Designing an antibody against a helical surface of a cytoplasmic protein from Bacilli

The surface this antibody covered, on a cytoplasmic protein from Bacilli, was built mostly from helices. Leucines and aromatic rings made much of it hydrophobic, with acidic residues toward one edge and a lysine and an arginine side by side along another. All structures and binding effects described here came from computation, and none was measured in a laboratory.

The target: MEHPINAGLDYGYTLLLSMFAREVVVSGCMTQFGLKHANQFNQFNFASDIMEPFRPLVDKIVYENRNQPFPKIKRELFTLFSDTFVYNGKEMYLTNIVSDYTKKVVKALNNEGKGVPEFRI

The starting antibody: VH: QVQLVESGGGVVQPGRSLRLSCAASGFIFFAFMMHWVRQTTGKGLEWVAIITLTGNGKYYADSVKGRLTISRDNSKNTLYLQMNSLRVEDTALYYCARNFLDFRKAVLIMDIWGQGTMVTVSS VL: DIQMTQSPSTLSASVGDRVTITCRASQSIDDDLAWYQQKPGKAPNLLIYKADTLESGVPSRFSGSGSGTEFTLTISSLQPDDFATYYCQQDYYLFTFGQGTRVEIK

Modelled complex:
């Protein structure tokens, strides 16, 4: 049986990446904002890159539950999607935070925004 | 429109190797984890493996560990199953399946399946 | 390593009958249980997930219940389209299917 901490991290990052991948595609920001060579390959790499500041959300849950079996860690990881977090002075669900963050990163890359937004736990 | 098509099955002798492919279309392949599931008349459905979005996370049923390897190529929208050291008990219809992840309900289910490709291992 | 045991293995029923299939897990799996229907020559179709939630498009005559180690799929009034094999599947830790229950015409 794989070590619960490693399984928990892999699972949690997979959940986050799935969310970022969906938001990158659904928002259309790669194509809508003039990112000319967006393809499925580029969208995946972009989603992975912009997910990086959010990895600590997963790390915290797995660490706090490090003495629990994987099924417990799995259930705790899903709280990321039902909890709210402070983002730009407001409490928001993670899906909405990711959507706004993705849009702002794309604007910054197109040199149209005020810089890359910061996300902190 | 959402479609999974398996290929690469055939008749092989025990101890030989075979590589299955699953071509995906009609959905954003890289955004989904993918499964292999096999079926025999005697045992019914048996889960074989799952792979994460990146392909770095790979998890297997105990019955196939060390012999079967799941992989994916997101640039080709294709899932693979490398089957080595085949045994008669690996004879089955092999399906690929898409993992549906509902974040709010915390469920992982197999919502889209292919038609299957038949693997027969016999001397 | 979670085993799923269905009963019965086969049942014969008539159109209009109430059909009950049970699935037992070798350990508690909370409500991480799905039910699939499979007709001959076809891939399985999801019916129910999270023990009691119907997948979109599934007729209301199907229902699921249970938690922990014991689960039930019920068809309140069997229709001709319901003669098939039914599988339970846990997703609590990795994935395991039950051995299947074939529902046949009496």
């Amino acid at each position: 049986m794989e070590h619960p901490i490693n399984a928990g991290l892999d699972y949690g990052y997979t959940l986050l990446l799935s969310m970022f991948a969906r938001e990158v595609v659904v928002s259309g920001c790669m194509t809508q904002f003039g990112l000319k060579h967006a393809n499925q390959f580029n969208q995946f790499n972009f989603a992975s890159d912009i997910m990086e500041p959010f990895r600590p959300l997963v790390d915290k849950i797995v660490y706090e539950n490090r003495n629990q079996p994987f099924p417990k860690i799995k259930r705790e990881l899903f709280t990321l999607f039902s909890d709210t977090f402070v983002y730009n002075g407001k409490e928001m669900y993670l899906t909405n935070i990711v959507s706004d963050y993705t849009k702002k990163v794309v604007k910054a890359l197109n040199n149209e925004g005020k810089g890359v937004p910061e996300f902190r736990i | 429109q959402v479609q999974l098509v398996e290929s690469g099955g055939g008749v092989v002798q025990p101890g030989r190797s075979l590589r299955l492919s699953c071509a995906a279309s009609g959905f954003i392949f890289f955004a989904f984890m993918m499964h292999w599931v096999r079926q025999t008349t005697g045992k019914g459905l048996e889960w074989v493996a799952i792979i994460t979005l990146t392909g770095n996370g790979k998890y297997y049923a105990d019955s196939v560990k060390g012999r079967l390897t799941i992989s994916r190529d997101n640039s080709k929208n294709t899932l693979y199953l490398q089957m080595n050291s085949l045994r008669v008990e690996d004879t089955a219809l092999y399906y690929c399946a898409r993992n549906f992840l509902d974040f709010r309900k915390a469920v992982l289910i197999m919502d889209i399946w292919g038609q299957g490709t038949m693997v027969t291992v016999s001397s | 390593d979670i085993q799923m045991t269905q009963s019965p293995s086969t049942l014969s029923a008539s159109v209009g009958d109430r059909v009950t299939i049970t699935c037992r897990a070798s350990q508690s799996i909370d409500d991480d249980l799905a039910w699939y229907q499979q007709k001959p020559g076809k891939a399985p179709n999801l019916l129910i997930y999270k023990a009691d939630t119907l997948e979109s498009g599934v007729p209301s005559r199907f229902s699921g219940s249970g938690s922990g180690t014991e689960f039930t799929l019920t068809i309140s009034s069997l229709q001709p389209d319901d003669f098939a094999t039914y599988y339970c599947q846990q997703d609590y830790y990795l994935f395991t299917f039950g051995q299947g229950t074939r529902v046949e015409i009496k």

Antibody residues carry a VH or VL prefix and are numbered sequentially along each chain; residues without a prefix are the target's. Each variant was made from, and compared with, the best design so far, called the parent.

The first variant combined VH Ile28→Met with VL Asp32→Asn and was predicted to bind more weakly. In the parent, the CDR-H1 isoleucine lay against Val25, while the CDR-L1 aspartate formed salt bridges with Lys74 and Arg75. The variant could not be placed reliably on the target, but asparagine has no charge, so losing that attraction was one plausible cost.

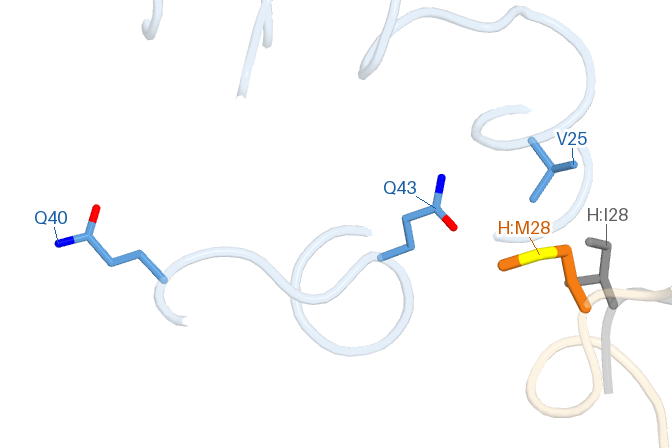
VH Ile28→Met near Val25, Gln40 and Gln43, with the old side chain in gray, the new one in orange and target residues in blue. Here and below, any dashes link polar atoms that lie close in one sampled model; the text counts only contacts that most of the models share.

VH Tyr59→Arg with VL Asp30→Thr also gave weaker predicted binding. The CDR-H2 tyrosine had rested on Glu2 and hydrogen-bonded to Asp10, and the aspartate had paired with Arg75. Arginine might seem a natural partner for those target acids, but no dependable structure emerged to show such a pairing.

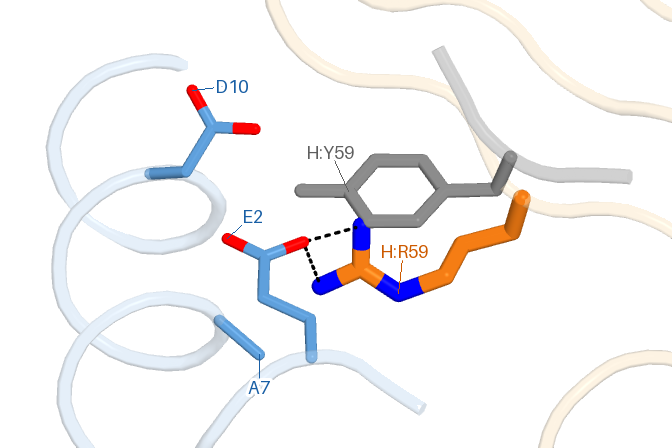
VH Tyr59→Arg near Glu2, Ala7 and Asp10.

The next variant paired VH Tyr59→Arg with VL Tyr93→Met, and was predicted to bind more weakly than the parent. The CDR-L3 tyrosine had covered Met1, Phe70 and Pro71; the new contacts were uncertain. Sharing a mutation with the previous variant cast suspicion on the arginine, although it was never tested alone.

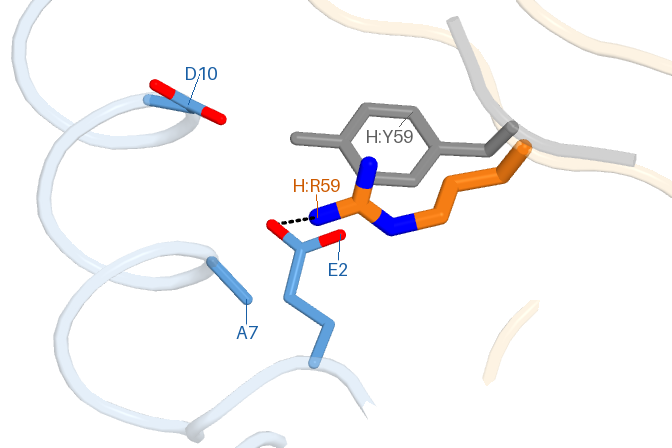
VH Tyr59→Arg, this variant's heavy-chain mutation, beside Glu2, Ala7 and Asp10.

On its own, VH Phe30→Ile weakened predicted binding. The CDR-H1 ring had fitted against Ala21, Gln43 and Phe44. The variant's position on the target was unresolved, but a smaller, branched side chain probably could not cover the same patch, despite being hydrophobic too.

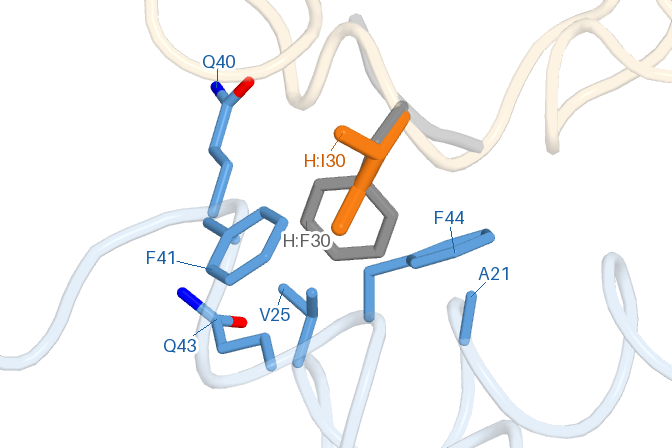
VH Phe30→Ile amid Ala21, Val25, Gln43 and Phe44.

With VH Ala31→Ser and VH Asp102→Ile, the antibody was expected to bind more weakly. Both original residues had only grazed the target, the alanine at Ser18 and Ala21 and the CDR-H3 aspartate at Phe78. Those faint contacts did not explain the result, and the variant yielded no trustworthy complex.

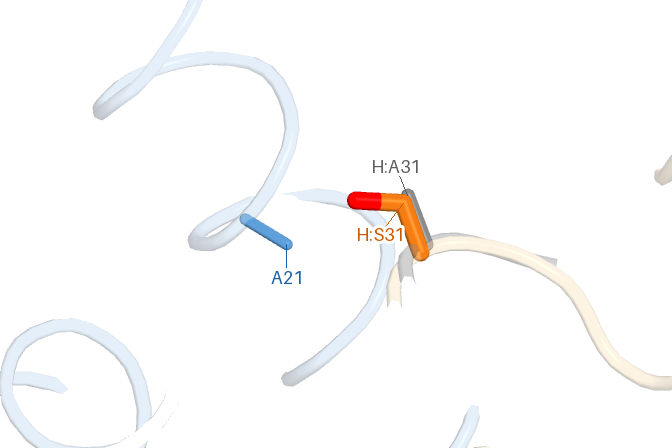
VH Ala31→Ser near Ala21, with the variant laid onto the parent's pose.

Two CDR-H2 mutations, VH Leu53→Phe and VH Gly57→Lys, produced a variant predicted to bind far more weakly. The leucine had nestled against Leu17 and Ser18, and the glycine had just brushed Asp10. A ring might have crowded the helix, or replacing glycine might have strained the loop; without a reliable structure, both remained guesses.

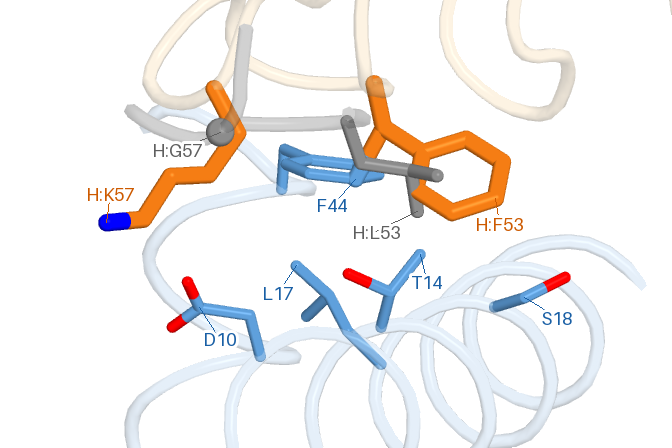
VH Leu53→Phe and VH Gly57→Lys with Asp10, Thr14, Leu17, Ser18 and Phe44.

VH Ala31→Phe together with VL Asp31→Pro led to weaker predicted binding and an uncertain arrangement. The first mutation put a rigid ring where there had been only a methyl group near Ala21. The second removed a salt bridge to Arg75 and constrained the CDR-L1 backbone. Either could have been responsible.

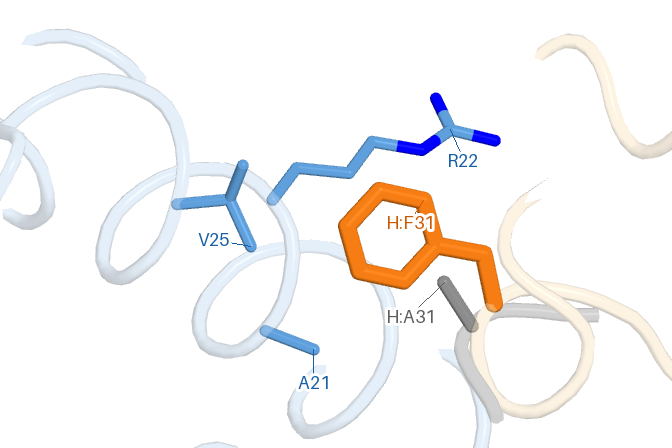
VH Ala31→Phe beside Ala21, Arg22 and Val25.

A variant carrying VH Ala31→Leu and VL Tyr93→Asp was predicted to bind far more tightly, and it became the parent. The leucine reached across Ala21 and Arg22, apparently filling space that alanine had left empty. The aspartate kept the tyrosine's contact with Pro71 but gave up Met1 and Phe70. Elsewhere, VH Leu53 gained Phe44, and VL Asp31 lost its salt bridge to Arg75. Better packing in CDR-H1 was an attractive explanation, though the two mutations shared the credit.

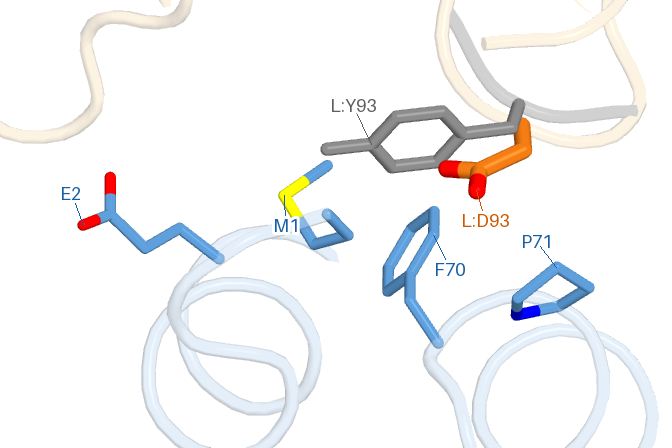
VL Tyr93→Asp with Met1, Glu2, Phe70 and Pro71.

Adding VH Val107→Leu and VL Tyr92→Val to this parent weakened predicted binding sharply. The CDR-H3 valine had hardly reached Phe78, whereas the CDR-L3 tyrosine had lain on Pro71 and made a backbone hydrogen bond to Lys74. No convincing complex resulted. Losing a ring against proline might have hurt, as might extra bulk in CDR-H3.

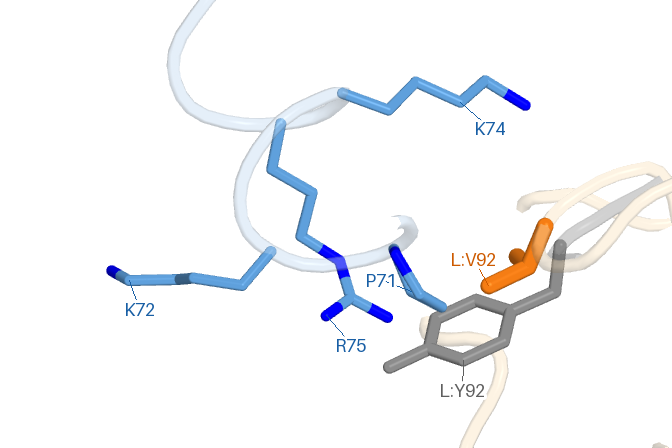
VL Tyr92→Val near Pro71, Lys72, Lys74 and Arg75.

The combination of VH Leu31→Trp and VH Val107→Met was predicted to bind much more weakly. Tryptophan kept Ala21 but traded Arg22 for Val25 and Gln43. Methionine, like valine, only skimmed Phe78, and VH Phe103 came away from Leu15. The larger side chains may have disturbed the fit of the neighboring loops.

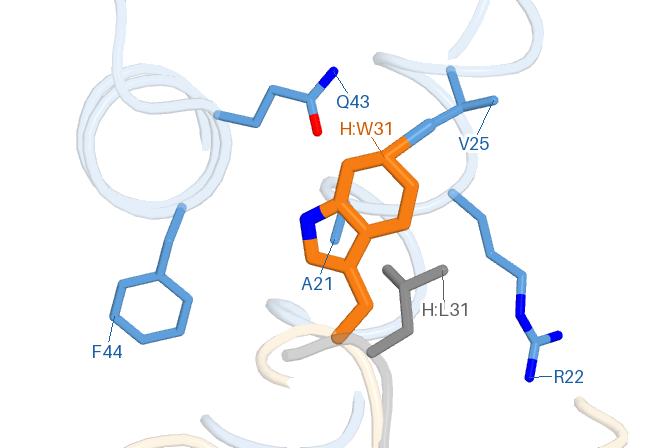
VH Leu31→Trp with Ala21, Arg22, Val25, Gln43 and Phe44.

For VH Tyr59→Leu with VL Asp91→Ser, the prediction was far weaker binding. In this parent the tyrosine lay over Met1, Ala7 and Asp10, hydrogen-bonding to the last, which a leucine side chain cannot do. The aspartate had held Lys74 through a backbone hydrogen bond. Serine could in principle keep that bond, but the variant's placement was too doubtful to tell.

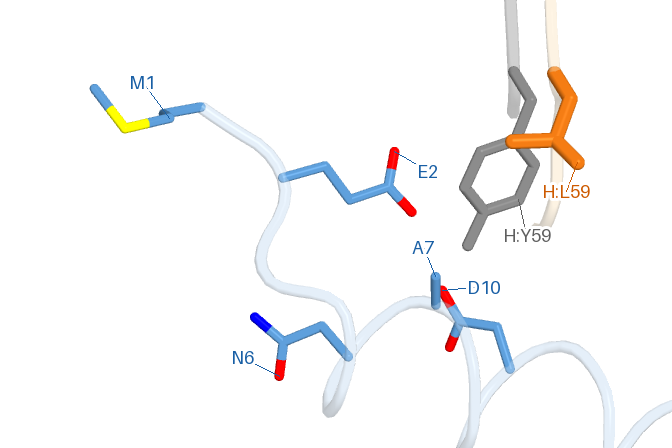
VH Tyr59→Leu near Met1, Glu2, Asn6, Ala7 and Asp10.

VH Ile28→Thr plus VH Leu31→Tyr gave a variant expected to bind much more weakly. Threonine left Val25 and made only glancing contact with Gln40, while tyrosine sat on Ala21 and Val25 instead of Ala21 and Arg22. Every aromatic tried at VH 31 had now appeared in a variant with weaker predicted binding, suggesting that a ring suited this spot poorly.

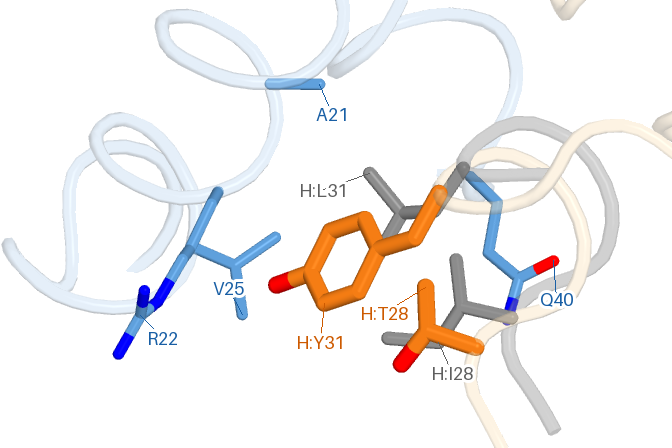
VH Leu31→Tyr and VH Ile28→Thr with Ala21, Arg22, Val25 and Gln40.

The single mutation VH Thr52→Tyr was predicted to tighten binding, and it was carried into a new parent. The CDR-H2 threonine had scarcely touched Thr14, but tyrosine spread over Asp10, Tyr11 and Thr14. A broad ring with a polar tip probably suited this partly polar, partly aromatic stretch of helix, and here the gain belonged to one mutation.

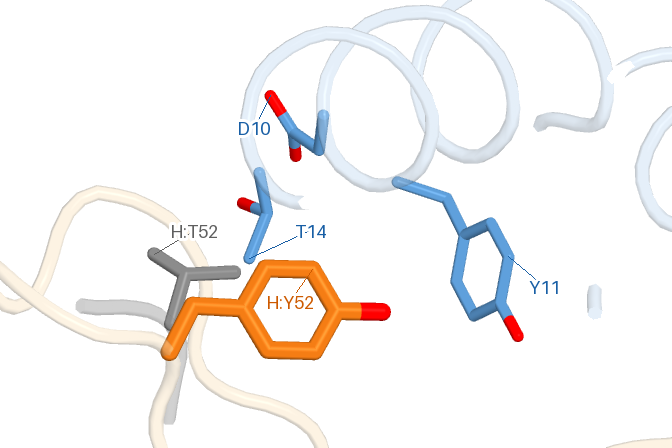
VH Thr52→Tyr against Asp10, Tyr11 and Thr14.

Tried alone, VH Ile28→Thr left predicted binding about the same, and the parent stayed. Packing against Val25 faded to a light touch there and at Gln40, while VL Asp31 regained its salt bridge to Arg75. The isoleucine thus seemed dispensable, which pointed to tyrosine as the likelier problem in the earlier CDR-H1 pair, although the parent had since changed.

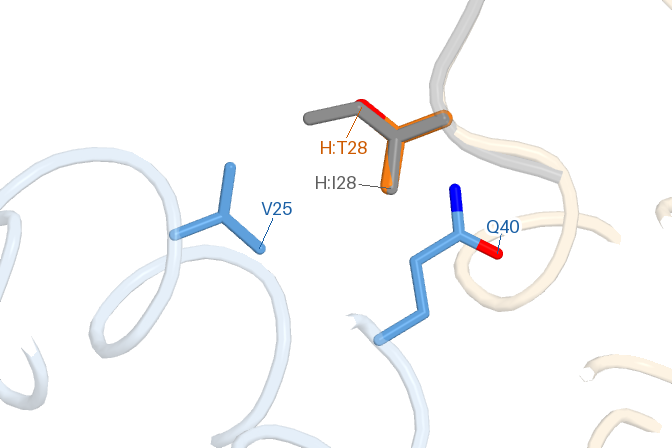
VH Ile28→Thr near Val25 and Gln40.

A variant with VH Gly57→Lys and VH Leu101→Tyr was predicted to bind more weakly. Lysine formed salt bridges with Glu2 and Asp10, as VH Tyr59 switched its hydrogen bond from Asp10 to Glu2. In CDR-H3, the new tyrosine kept the leucine's contact with Leu15 but lost Phe78. VH Leu53 picked up Thr14, while VH Leu31 slipped off Val25 and VH Phe103 off Arg22. The new charge pairs apparently did not make up for the altered fit.

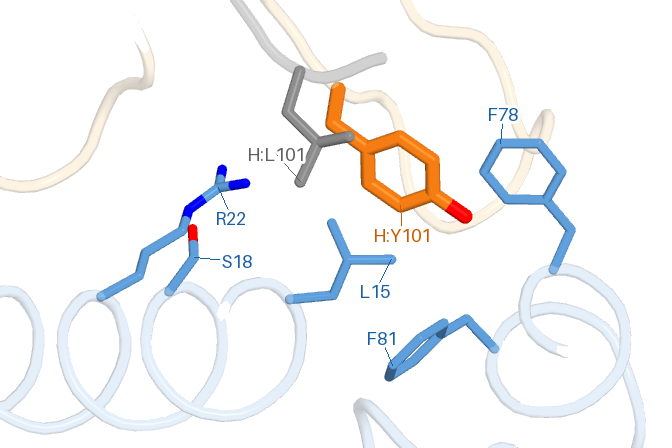
VH Leu101→Tyr among Leu15, Ser18, Arg22, Phe78 and Phe81.

Combining VH Ile28→Thr with VH Leu31→Ile made little difference to predicted binding, so neither was kept. This time threonine stayed against Val25. Isoleucine touched only Ala21, where the parent's leucine also reached Arg22 and Val25. A medium-sized aliphatic side chain therefore seemed to matter more at VH 31 than the contact with Arg22 did.

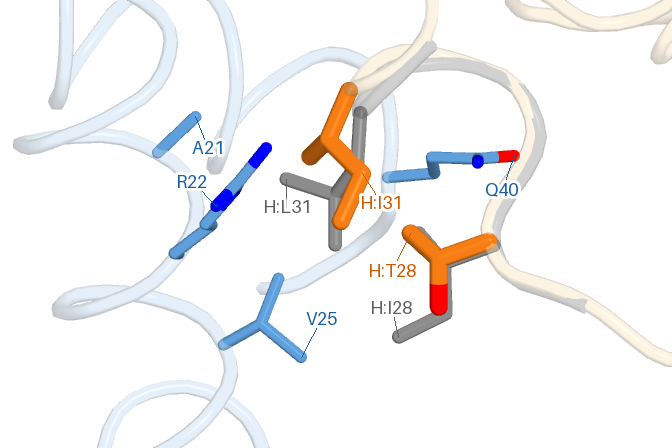
VH Leu31→Ile and VH Ile28→Thr with Ala21, Arg22, Val25 and Gln40.

VH Thr54→Asp with VH Leu101→Ile was predicted to bind more tightly, and both were kept. Each new residue had the same partners as the old: Phe44 for the CDR-H2 aspartate, Leu15 and Phe78 for the isoleucine. Around them, VH Leu53 gained a backbone hydrogen bond to Thr14, VH Tyr59 packed on Asp10 and VL Asp32 recovered its salt bridge to Lys74, while VH Phe103 lost Met19 and Arg22. The benefit may have come from a subtle reseating of the interface, and could not be assigned to either mutation.

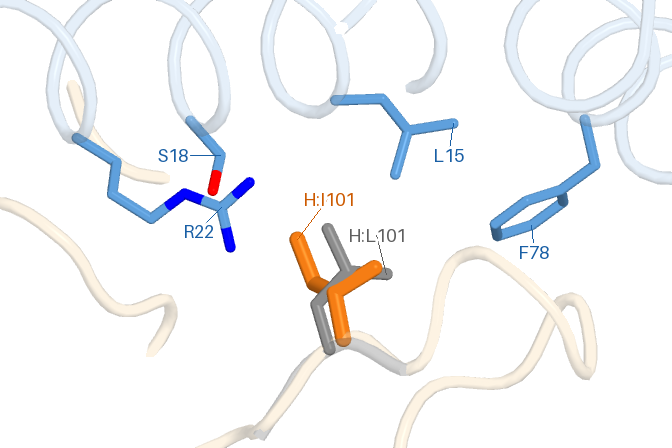
VH Leu101→Ile with Leu15, Ser18, Arg22 and Phe78.

That variant was the best overall, predicted to bind far more tightly than the starting antibody, with a confidently modelled interface. It carried VH Ala31→Leu, VH Thr52→Tyr, VH Thr54→Asp, VH Leu101→Ile and VL Tyr93→Asp.

Its sequence: VH: QVQLVESGGGVVQPGRSLRLSCAASGFIFFLFMMHWVRQTTGKGLEWVAIIYLDGNGKYYADSVKGRLTISRDNSKNTLYLQMNSLRVEDTALYYCARNFIDFRKAVLIMDIWGQGTMVTVSS VL: DIQMTQSPSTLSASVGDRVTITCRASQSIDDDLAWYQQKPGKAPNLLIYKADTLESGVPSRFSGSGSGTEFTLTISSLQPDDFATYYCQQDYDLFTFGQGTRVEIK

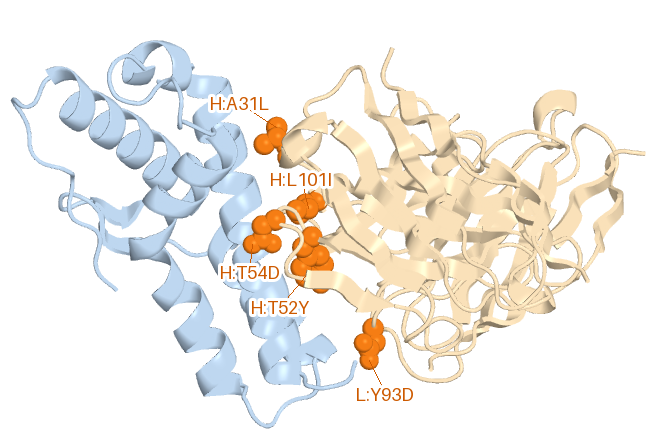
The final complex, with the target in pale blue, the antibody in pale orange and side chains that differ from the start as orange spheres.

Against this target, the predictions favored close heavy-chain packing along the helices. The clearest evidence, from single mutations, supported tyrosine at VH 52 over Asp10, Tyr11 and Thr14, and phenylalanine at VH 30 against Ala21, Gln43 and Phe44. Paired mutations suggested leucine or isoleucine at VH 31 over Ala21 and at VH 101 between Leu15 and Phe78, along with keeping VH Leu53 on Leu17 and VH Tyr59 on Asp10. VH 28 tolerated threonine. On the light chain, the best model set VL Asp30 and VL Asp32 against Arg75 and Lys74, with VL Tyr92 on Pro71 and backbone hydrogen bonds from CDR-L3 to Lys74.

The predictions argued against shrinking VH Phe30 and, less directly because the mutations came in pairs, against rings at VH 31, 53 or 101, longer side chains at VH 107, and removing the CDR-L1 aspartates. Positive charges at VH 57 or 59 never appeared in an improved variant, even with target acids close by.